Researcher: The surface this nanobody covers on cytokinin riboside 5'-monophosphate phosphoribohydrolase, from Bacillota, is made mostly of helices and loops, with aromatic side chains among charged ones.

The target is: MKICVYGASSNEIDQAYFDAAYALGKDMAEKKIDLVFGGGDTGIMGAVYRGEKDNKGVTIGVAPRFFDKPGILAKECTQFIFTNTMRERKQKMDDLADAFIMAPGGIGTYEEFFEILTLKQLEQTKKPLVILNTKGYYDSLISLLNSTIENKFMSKDVMDLVIIVNDPFFAIEQIQKQLQEGKDN

The starting nanobody, numbered sequentially rather than by an antibody scheme, is: EVQLVESGGGVVQPGGSLRLSCAASGFSISKYAMYWYRQAAGIERELIASIMSRGGTQYVDSVKGRFTISRDNSENTMYLQMNSLRAEDTGLYYCTAYRYYGKGYYIYSSAEYWGQGTLVTVSS

The predicted pose of the binder on its target:
Amino acid sequence: MKICVYGASSNEIDQAYFDAAYALGKDMAEKKIDLVFGGGDTGIMGAVYRGEKDNKGVTIGVAPRFFDKPGILAKECTQFIFTNTMRERKQKMDDLADAFIMAPGGIGTYEEFFEILTLKQLEQTKKPLVILNTKGYYDSLISLLNSTIENKFMSKDVMDLVIIVNDPFFAIEQIQKQLQEGKDN
Amino acid sequence: EVQLVESGGGVVQPGGSLRLSCAASGFSISKYAMYWYRQAAGIERELIASIMSRGGTQYVDSVKGRFTISRDNSENTMYLQMNSLRAEDTGLYYCTAYRYYGKGYYIYSSAEYWGQGTLVTVSS
Repeated sequence: MKICVYGASSNEIDQAYFDAAYALGKDMAEKKIDLVFGGGDTGIMGAVYRGEKDNKGVTIGVAPRFFDKPGILAKECTQFIFTNTMRERKQKMDDLADAFIMAPGGIGTYEEFFEILTLKQLEQTKKPLVILNTKGYYDSLISLLNSTIENKFMSKDVMDLVIIVNDPFFAIEQIQKQLQEGKDN
Repeated sequence: EVQLVESGGGVVQPGGSLRLSCAASGFSISKYAMYWYRQAAGIERELIASIMSRGGTQYVDSVKGRFTISRDNSENTMYLQMNSLRAEDTGLYYCTAYRYYGKGYYIYSSAEYWGQGTLVTVSS
């Protein structure tokens, strides 16, 4: 099983975000779940990568060639895939992954979240989609989704397409549960 | 010596209640994330509830609304209040505690402790 994790590369954030990210990567490695990620060496993505790597897990980095600069990419990945464009990078990460986790992040993480959510709404994927809401970071995003539903711009059934957790171990537990239920159908 | 010791398990009828305790010794739980797992016979262990060091809680859907996790740092103890118990809640209940020590994305050590479990049997 492969899980794609998106999150910020920012370093000037609360330690609790790094701790949760590291715990996520460690739990994935212990459960023999491969990490697919954008290949960044720092920030939340760097913490997830280290959680997986330090615990003998498989790490698969995917990045465009223009990110291949000193100090940016995690060079000790098990596998690294270079692409020519950001669109190719997202498509490759999406194709490799069996599930998606949105760790705390910025605009790029929001973009991927809404892309996958839209595909799920259109019934073009059944892959689990998780918001890892460490410290309530995504409370405003969840409020936006609820407001959108309340104003009738989308169905409340859309919230059934998203797993919202505040703990990295619950993120993995819920993904495994959904994937097992999909097989039992 | 560091220990987590679960207690409060037992036999109860469906619809009944139990309160599990997880008492820590050799360390303070105040900075630890803490968890309850359960394991029914022949089934893999399931994470059912968590409480963060700062109090945020989460539950698996099958226990949400029926179970309440809590902590009392002054007693160095975590609890699981189990109400409206069902036969499928039967199993061995474990508590755990986790903490990481790091700076930024470098984690240089961690602590992970597990209890031995307390048996809960729900039968008529």

Modeller: Its CDR3 lies against the target's Tyr22 and Arg50, while CDR1, CDR2 and the framework meet the stretch from Val165 to Phe170. Every structure and effect discussed here is computed, not measured.

Researcher: The first step combines Y59F and K103L. The binder's Tyr59 in CDR2 and Lys103 in CDR3 only graze the target's Phe170 and Gln15, respectively. What happens?

Modeller: Computed binding goes down sharply, so the starting design stays. The variant has no reliable placement, and such faint original contacts don't explain why.

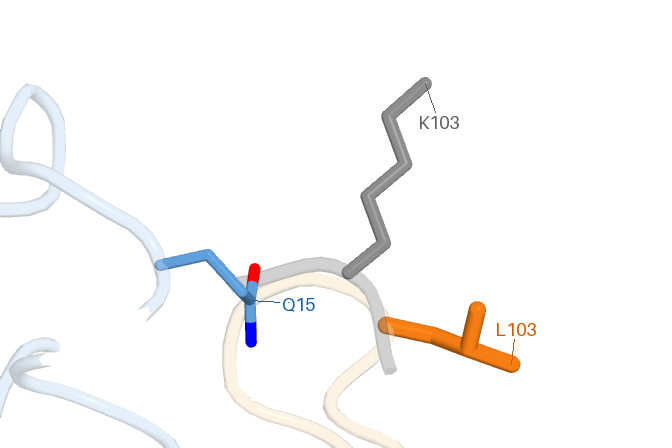
K103L, overlaid on the earlier pose near the target's Gln15, with the old side chain gray, the new one orange and the target blue. Throughout, dashed lines are the polar contacts of just the one model drawn; the text counts only contacts that most of the models share.

Researcher: What about R54S with Y100L? Arg54 in CDR2 has no consistent partner, while Tyr100 in CDR3 rests against the target's Asp19, Tyr22, Ala23 and Lys26.

Modeller: The pair is predicted to boost binding greatly and becomes the current lead. Ser54 finds no consistent partner either. Leu100 keeps the tyrosine's contacts except Lys26, and the binder's Tyr98 reaches the target's Ala23. The smaller leucine may let CDR3 settle differently, but either swap could be responsible.

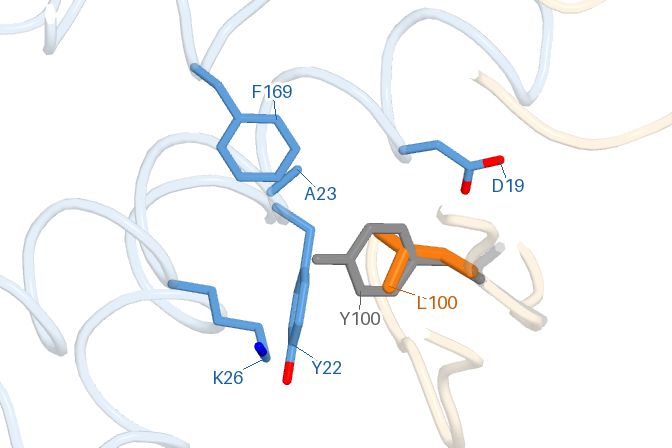
Y100L beside the target's Asp19, Tyr22, Ala23 and Lys26.

Researcher: Next come Q58D and Y98R. Gln58 in CDR2 touches the target's Val165, Asn166 and Phe170 and hydrogen-bonds to the Asn166 backbone. Tyr98 in CDR3 meets the target's Ala23 and Phe169.

Modeller: This is predicted to be beneficial, and both swaps carry forward. Asp58 keeps that packing and bonds to the backbone of both Asn166 and Asp167, plausibly because a carboxylate readily accepts hydrogen bonds from backbone amides. Arg98 retains Phe169, and the binder's Ser50, Met52 and Val60 gain contacts nearby. The credit can't be divided.

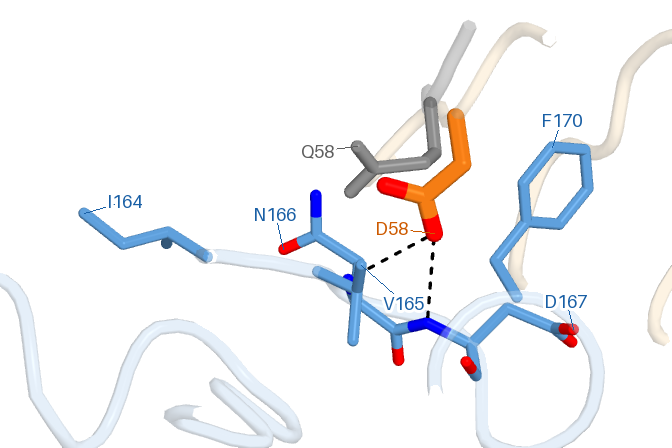
Q58D with the target's Val165, Asn166, Asp167 and Phe170.

Researcher: And D58N with R98K, replacing that backbone-bonded aspartate and the arginine on the target's Phe169?

Modeller: The calculation strongly disfavors them, and the current lead stands. No dependable complex emerges. Perhaps the carboxylate or arginine's flat guanidinium group supplies something its close relative cannot.

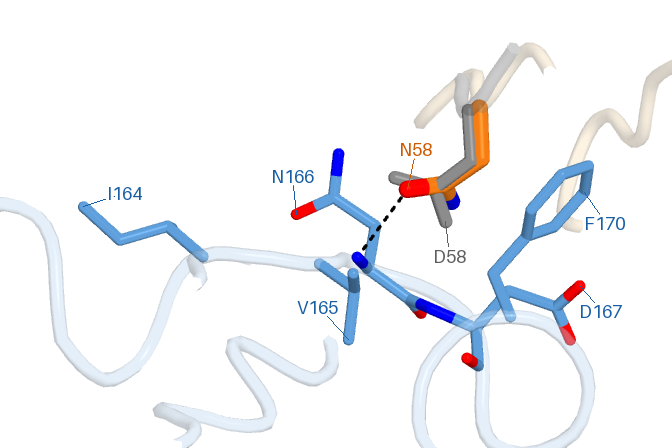
D58N beside the target's Asn166, Asp167 and Phe170.

Researcher: How do Y35F and Y106I fare? Tyr35 in CDR1 hydrogen-bonds to the target's Asp167 and lies against it and Phe169. Tyr106 in CDR3 has no persistent contact in the current lead.

Modeller: They are predicted to diminish binding severely and are dropped. The nanobody's position becomes uncertain. Phenylalanine lacks the hydroxyl that bonds to Asp167, a plausible cost, though Ile106 may also disturb CDR3.

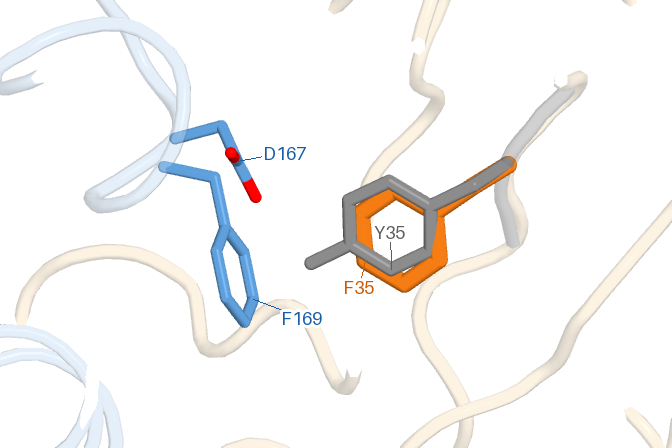
Y35F, overlaid on the earlier pose, with the target's Asp167 and Phe169.

Researcher: Take R98F and Y105G. Arg98 leans on the target's Phe169, and Tyr105 in CDR3 nestles among the target's Asn11, Phe18, Thr42, Ala47 and Arg50.

Modeller: Computed binding falls steeply, so neither is kept. There is no trustworthy pose to inspect, but glycine would presumably vacate the space the ring fills and loosen the loop.

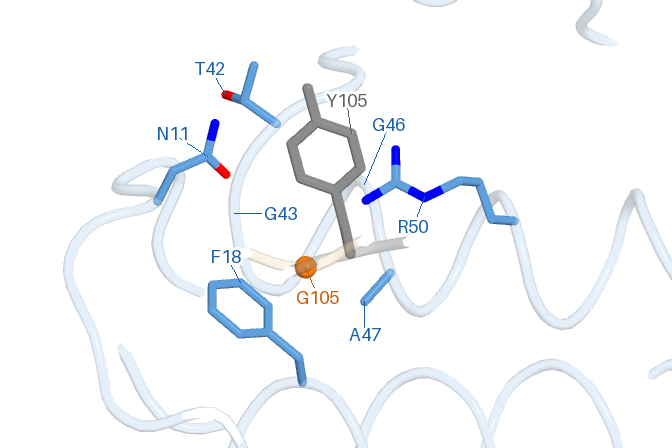
Y105G amid the target's Asn11, Phe18, Thr42, Ala47 and Arg50.

Researcher: What of L100Y with Y101P? In the current lead, Leu100 touches the target's Asp19 and Tyr22, while its CDR3 neighbor Tyr101 has no regular partner.

Modeller: That step is predicted to be highly deleterious and is set aside. The nanobody shifts: Tyr100 meets the target's Ala23, Lys26 and Phe169, and Pro101 skims Asp19 and Tyr22. The binder's Gly102 gains a backbone bond to the target's Asp19, but Gly104 loses its bond to Gln15, and Tyr105 leaves Asn11 and Phe18. Proline's constrained backbone may be reshaping the loop.

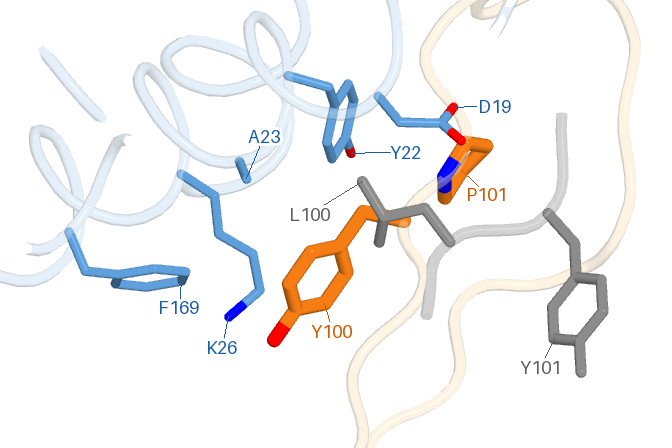
L100Y and Y101P near the target's Asp19, Tyr22, Ala23, Lys26 and Phe169.

Researcher: Suppose the swaps are R98N and Y105D, again changing the arginine on the target's Phe169 and the ring by its Phe18 and Arg50.

Modeller: Predicted binding drops far below the current lead's, with no convincing arrangement of the chains. Aspartate could in principle pair with Arg50, but probably cannot replace a ring's broad packing. Asn98 may contribute too.

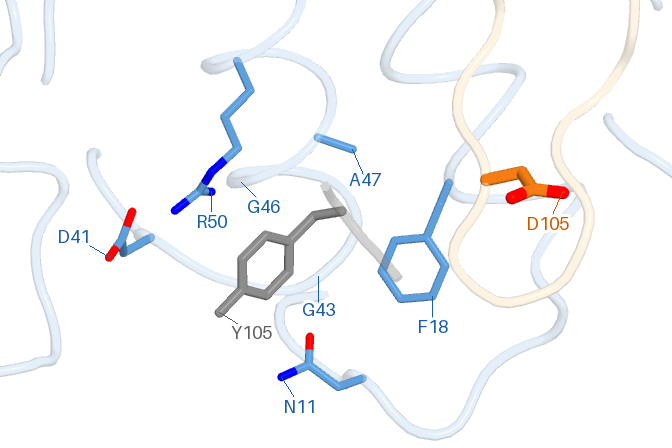
Y105D, overlaid on the earlier pose, among the target's Asn11, Phe18, Ala47 and Arg50.

Researcher: Then S54Y and D58F? Ser54 just brushes the target's Lys135, and Asp58 holds the target's backbone at Asn166 and Asp167.

Modeller: This variant is heavily disfavored by the calculation and goes no further. Its placement is unresolved. A phenyl ring cannot form aspartate's hydrogen bonds, and the added bulk might crowd CDR2.

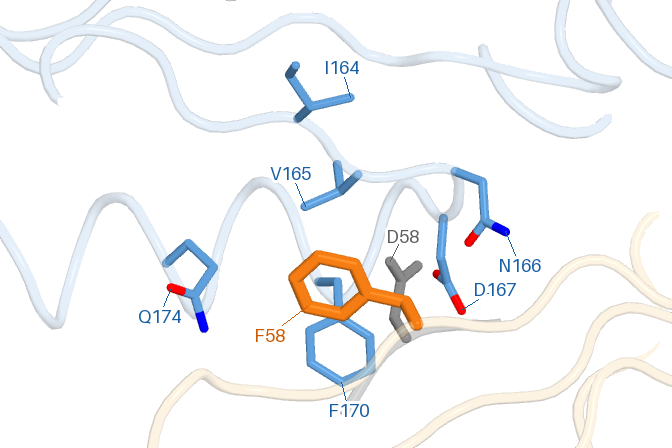
D58F beside the target's Asn166, Asp167, Phe170 and Gln174.

Researcher: Consider D58G with Y59F, changing the same aspartate and the adjacent tyrosine that grazes the target's Phe170.

Modeller: A large loss of binding is predicted, so the current lead holds. No clear binding mode appears. Glycine has no side chain to reach the target's backbone, a likely cause, although the swaps aren't separated.

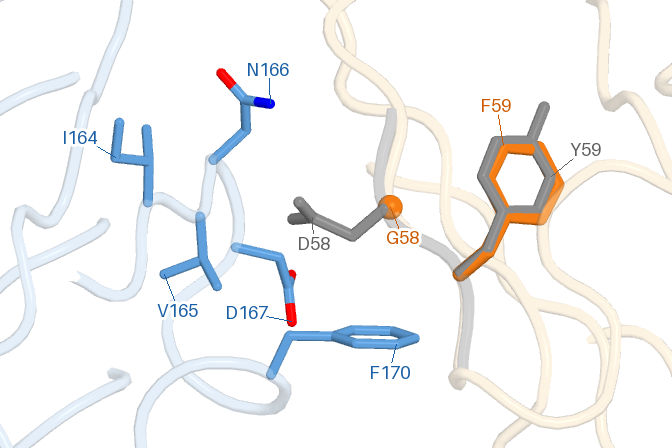
D58G and Y59F, overlaid on the earlier pose, by the target's Asn166, Asp167 and Phe170.

Researcher: How about Y59F with L100Y? Tyr59 has that light touch on the target's Phe170, and Leu100 sits against the target's Asp19 and Tyr22.

Modeller: Computed binding goes up, making this the current lead. Phe59 still only grazes Phe170, while Tyr100 keeps both of leucine's partners and adds Ala23, perhaps covering the helix better. Neither swap is isolated, but each appeared earlier in losing pairs, which suggests their companions or surroundings mattered there.

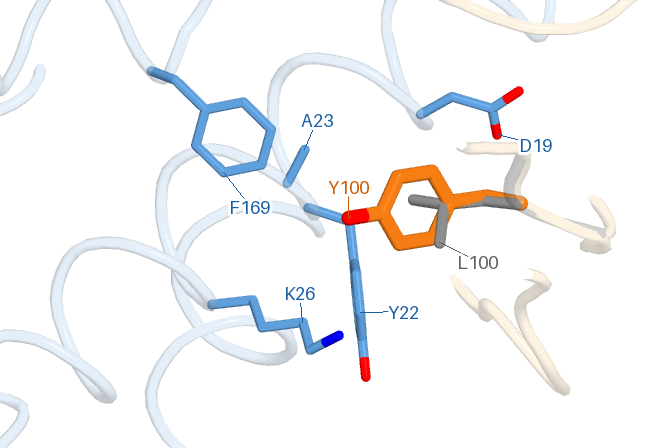
L100Y against the target's Asp19, Tyr22 and Ala23.

Researcher: Now Y35L and S110W. Tyr35 bonds to the target's Asp167 and touches Phe169, whereas Ser110 in CDR3 makes no lasting contact.

Modeller: Together they are predicted to diminish binding, and neither stays. Leu35 scarcely reaches Asp167, while Trp110 meets the target's Lys26. Asp167 gains a hydrogen bond from the binder's Ser50 but also lies near the like charge of the binder's Asp58. The new contacts apparently don't make up for the tyrosine.

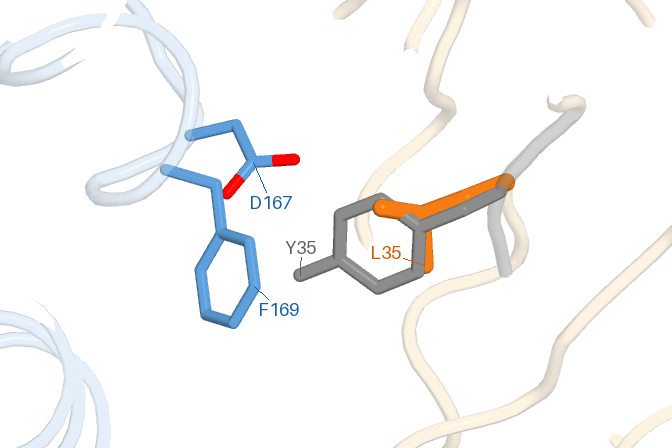
Y35L with the target's Asp167 and Phe169.

Researcher: What follows from R98L and G102Y? Arg98 contacts the target's Phe169, and Gly102 in CDR3 lightly touches the target's Gln15.

Modeller: The combination is predicted to be strongly deleterious and is discarded. Leu98 keeps Phe169. Tyr102 lies against the target's Phe18, Tyr22, Ala47 and Arg50, with hydrogen bonds to Gln15 and Arg50. However, the binder's Val60, Tyr100 and Gly104 lose their respective links to Phe170, Asp19 and Gln15. The new ring may win its contacts at the expense of the overall fit.

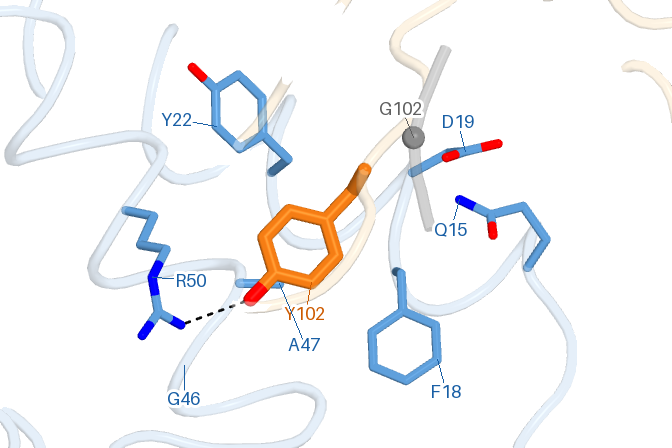
G102Y among the target's Gln15, Phe18, Tyr22, Ala47 and Arg50.

Researcher: And R98G with Y105R? The old side chains cover the target's Phe169 and the patch around its Phe18, Ala47 and Arg50.

Modeller: Computed binding plunges, leaving the current lead in place. With no credible pose, the reasons are tentative: Arg105 could be repelled by the target's Arg50, and Gly98 has no side chain to offer Phe169.

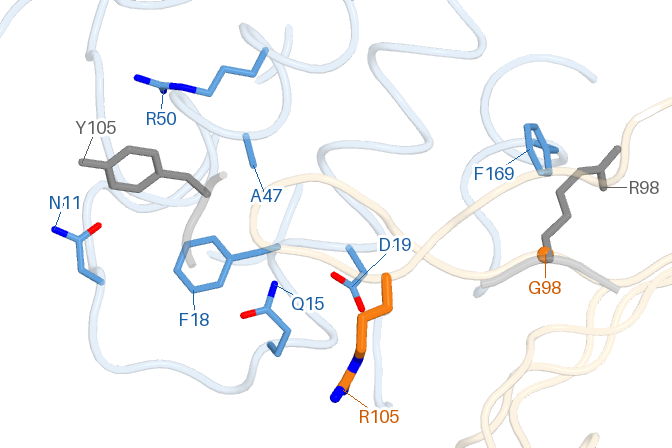
Y105R and R98G, overlaid on the earlier pose, with the target's Phe18, Ala47, Arg50 and Phe169.

Researcher: What about D58N and F59Y? Asp58 bonds to the target's backbone at Asn166 and Asp167, and Phe59 skims the target's Phe170.

Modeller: The calculation disfavors this by a wide margin, so it isn't adopted. Asn58 keeps the Asn166 bond but loses Asp167 and Val165, while Tyr59 still skims Phe170. The binder's Ser50 and Met52 lose contacts, though Tyr105 gains the target's Gly46. Since Tyr59 was tolerated in earlier leads, the missing carboxylate seems the larger cost.

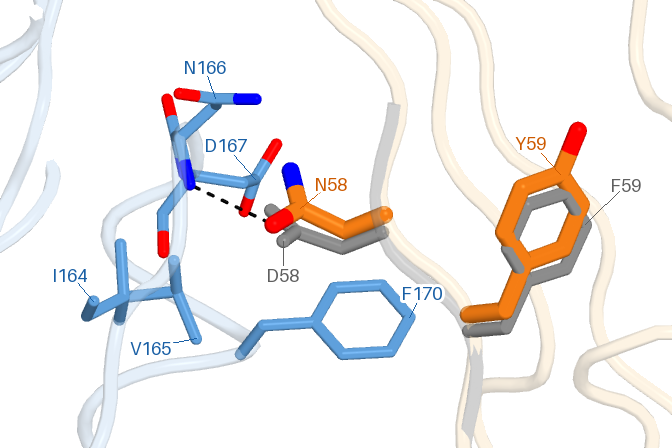
D58N and F59Y beside the target's Val165, Asn166, Asp167 and Phe170.

Researcher: Which design ranks highest overall?

Modeller: The one carrying R54S, Q58D, Y59F and Y98R, with position 100 back to tyrosine. It is predicted to bind far better than the start, with a confidently modelled interface.

Its sequence is: EVQLVESGGGVVQPGGSLRLSCAASGFSISKYAMYWYRQAAGIERELIASIMSSGGTDFVDSVKGRFTISRDNSENTMYLQMNSLRAEDTGLYYCTARRYYGKGYYIYSSAEYWGQGTLVTVSS

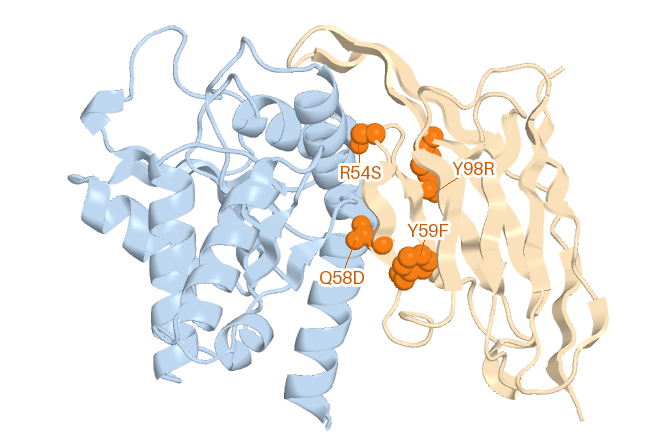
The whole final complex, with the target pale blue, the binder pale orange and side chains that differ from the start as orange spheres.

Researcher: So what does this target want from a binder?

Modeller: The predictions favor aspartate at binder position 58, facing the target's Asn166 and Asp167 backbone, and tyrosine at 35, offering a hydroxyl to Asp167 and a ring to Phe169. In CDR3 they favor tyrosine at 105 against the target's Phe18, Ala47 and Arg50, tyrosine or leucine at 100 along the Tyr22 helix, and arginine at 98 on Phe169.

They disfavor variants that remove the carboxylate at 58 or the hydroxyl at 35, put glycine or a charge at 105, or introduce proline at 101 or bulk at 102. Because the swaps all come in pairs, each preference remains an inference, especially at 98, where every replacement of arginine accompanies another plausible cause of loss.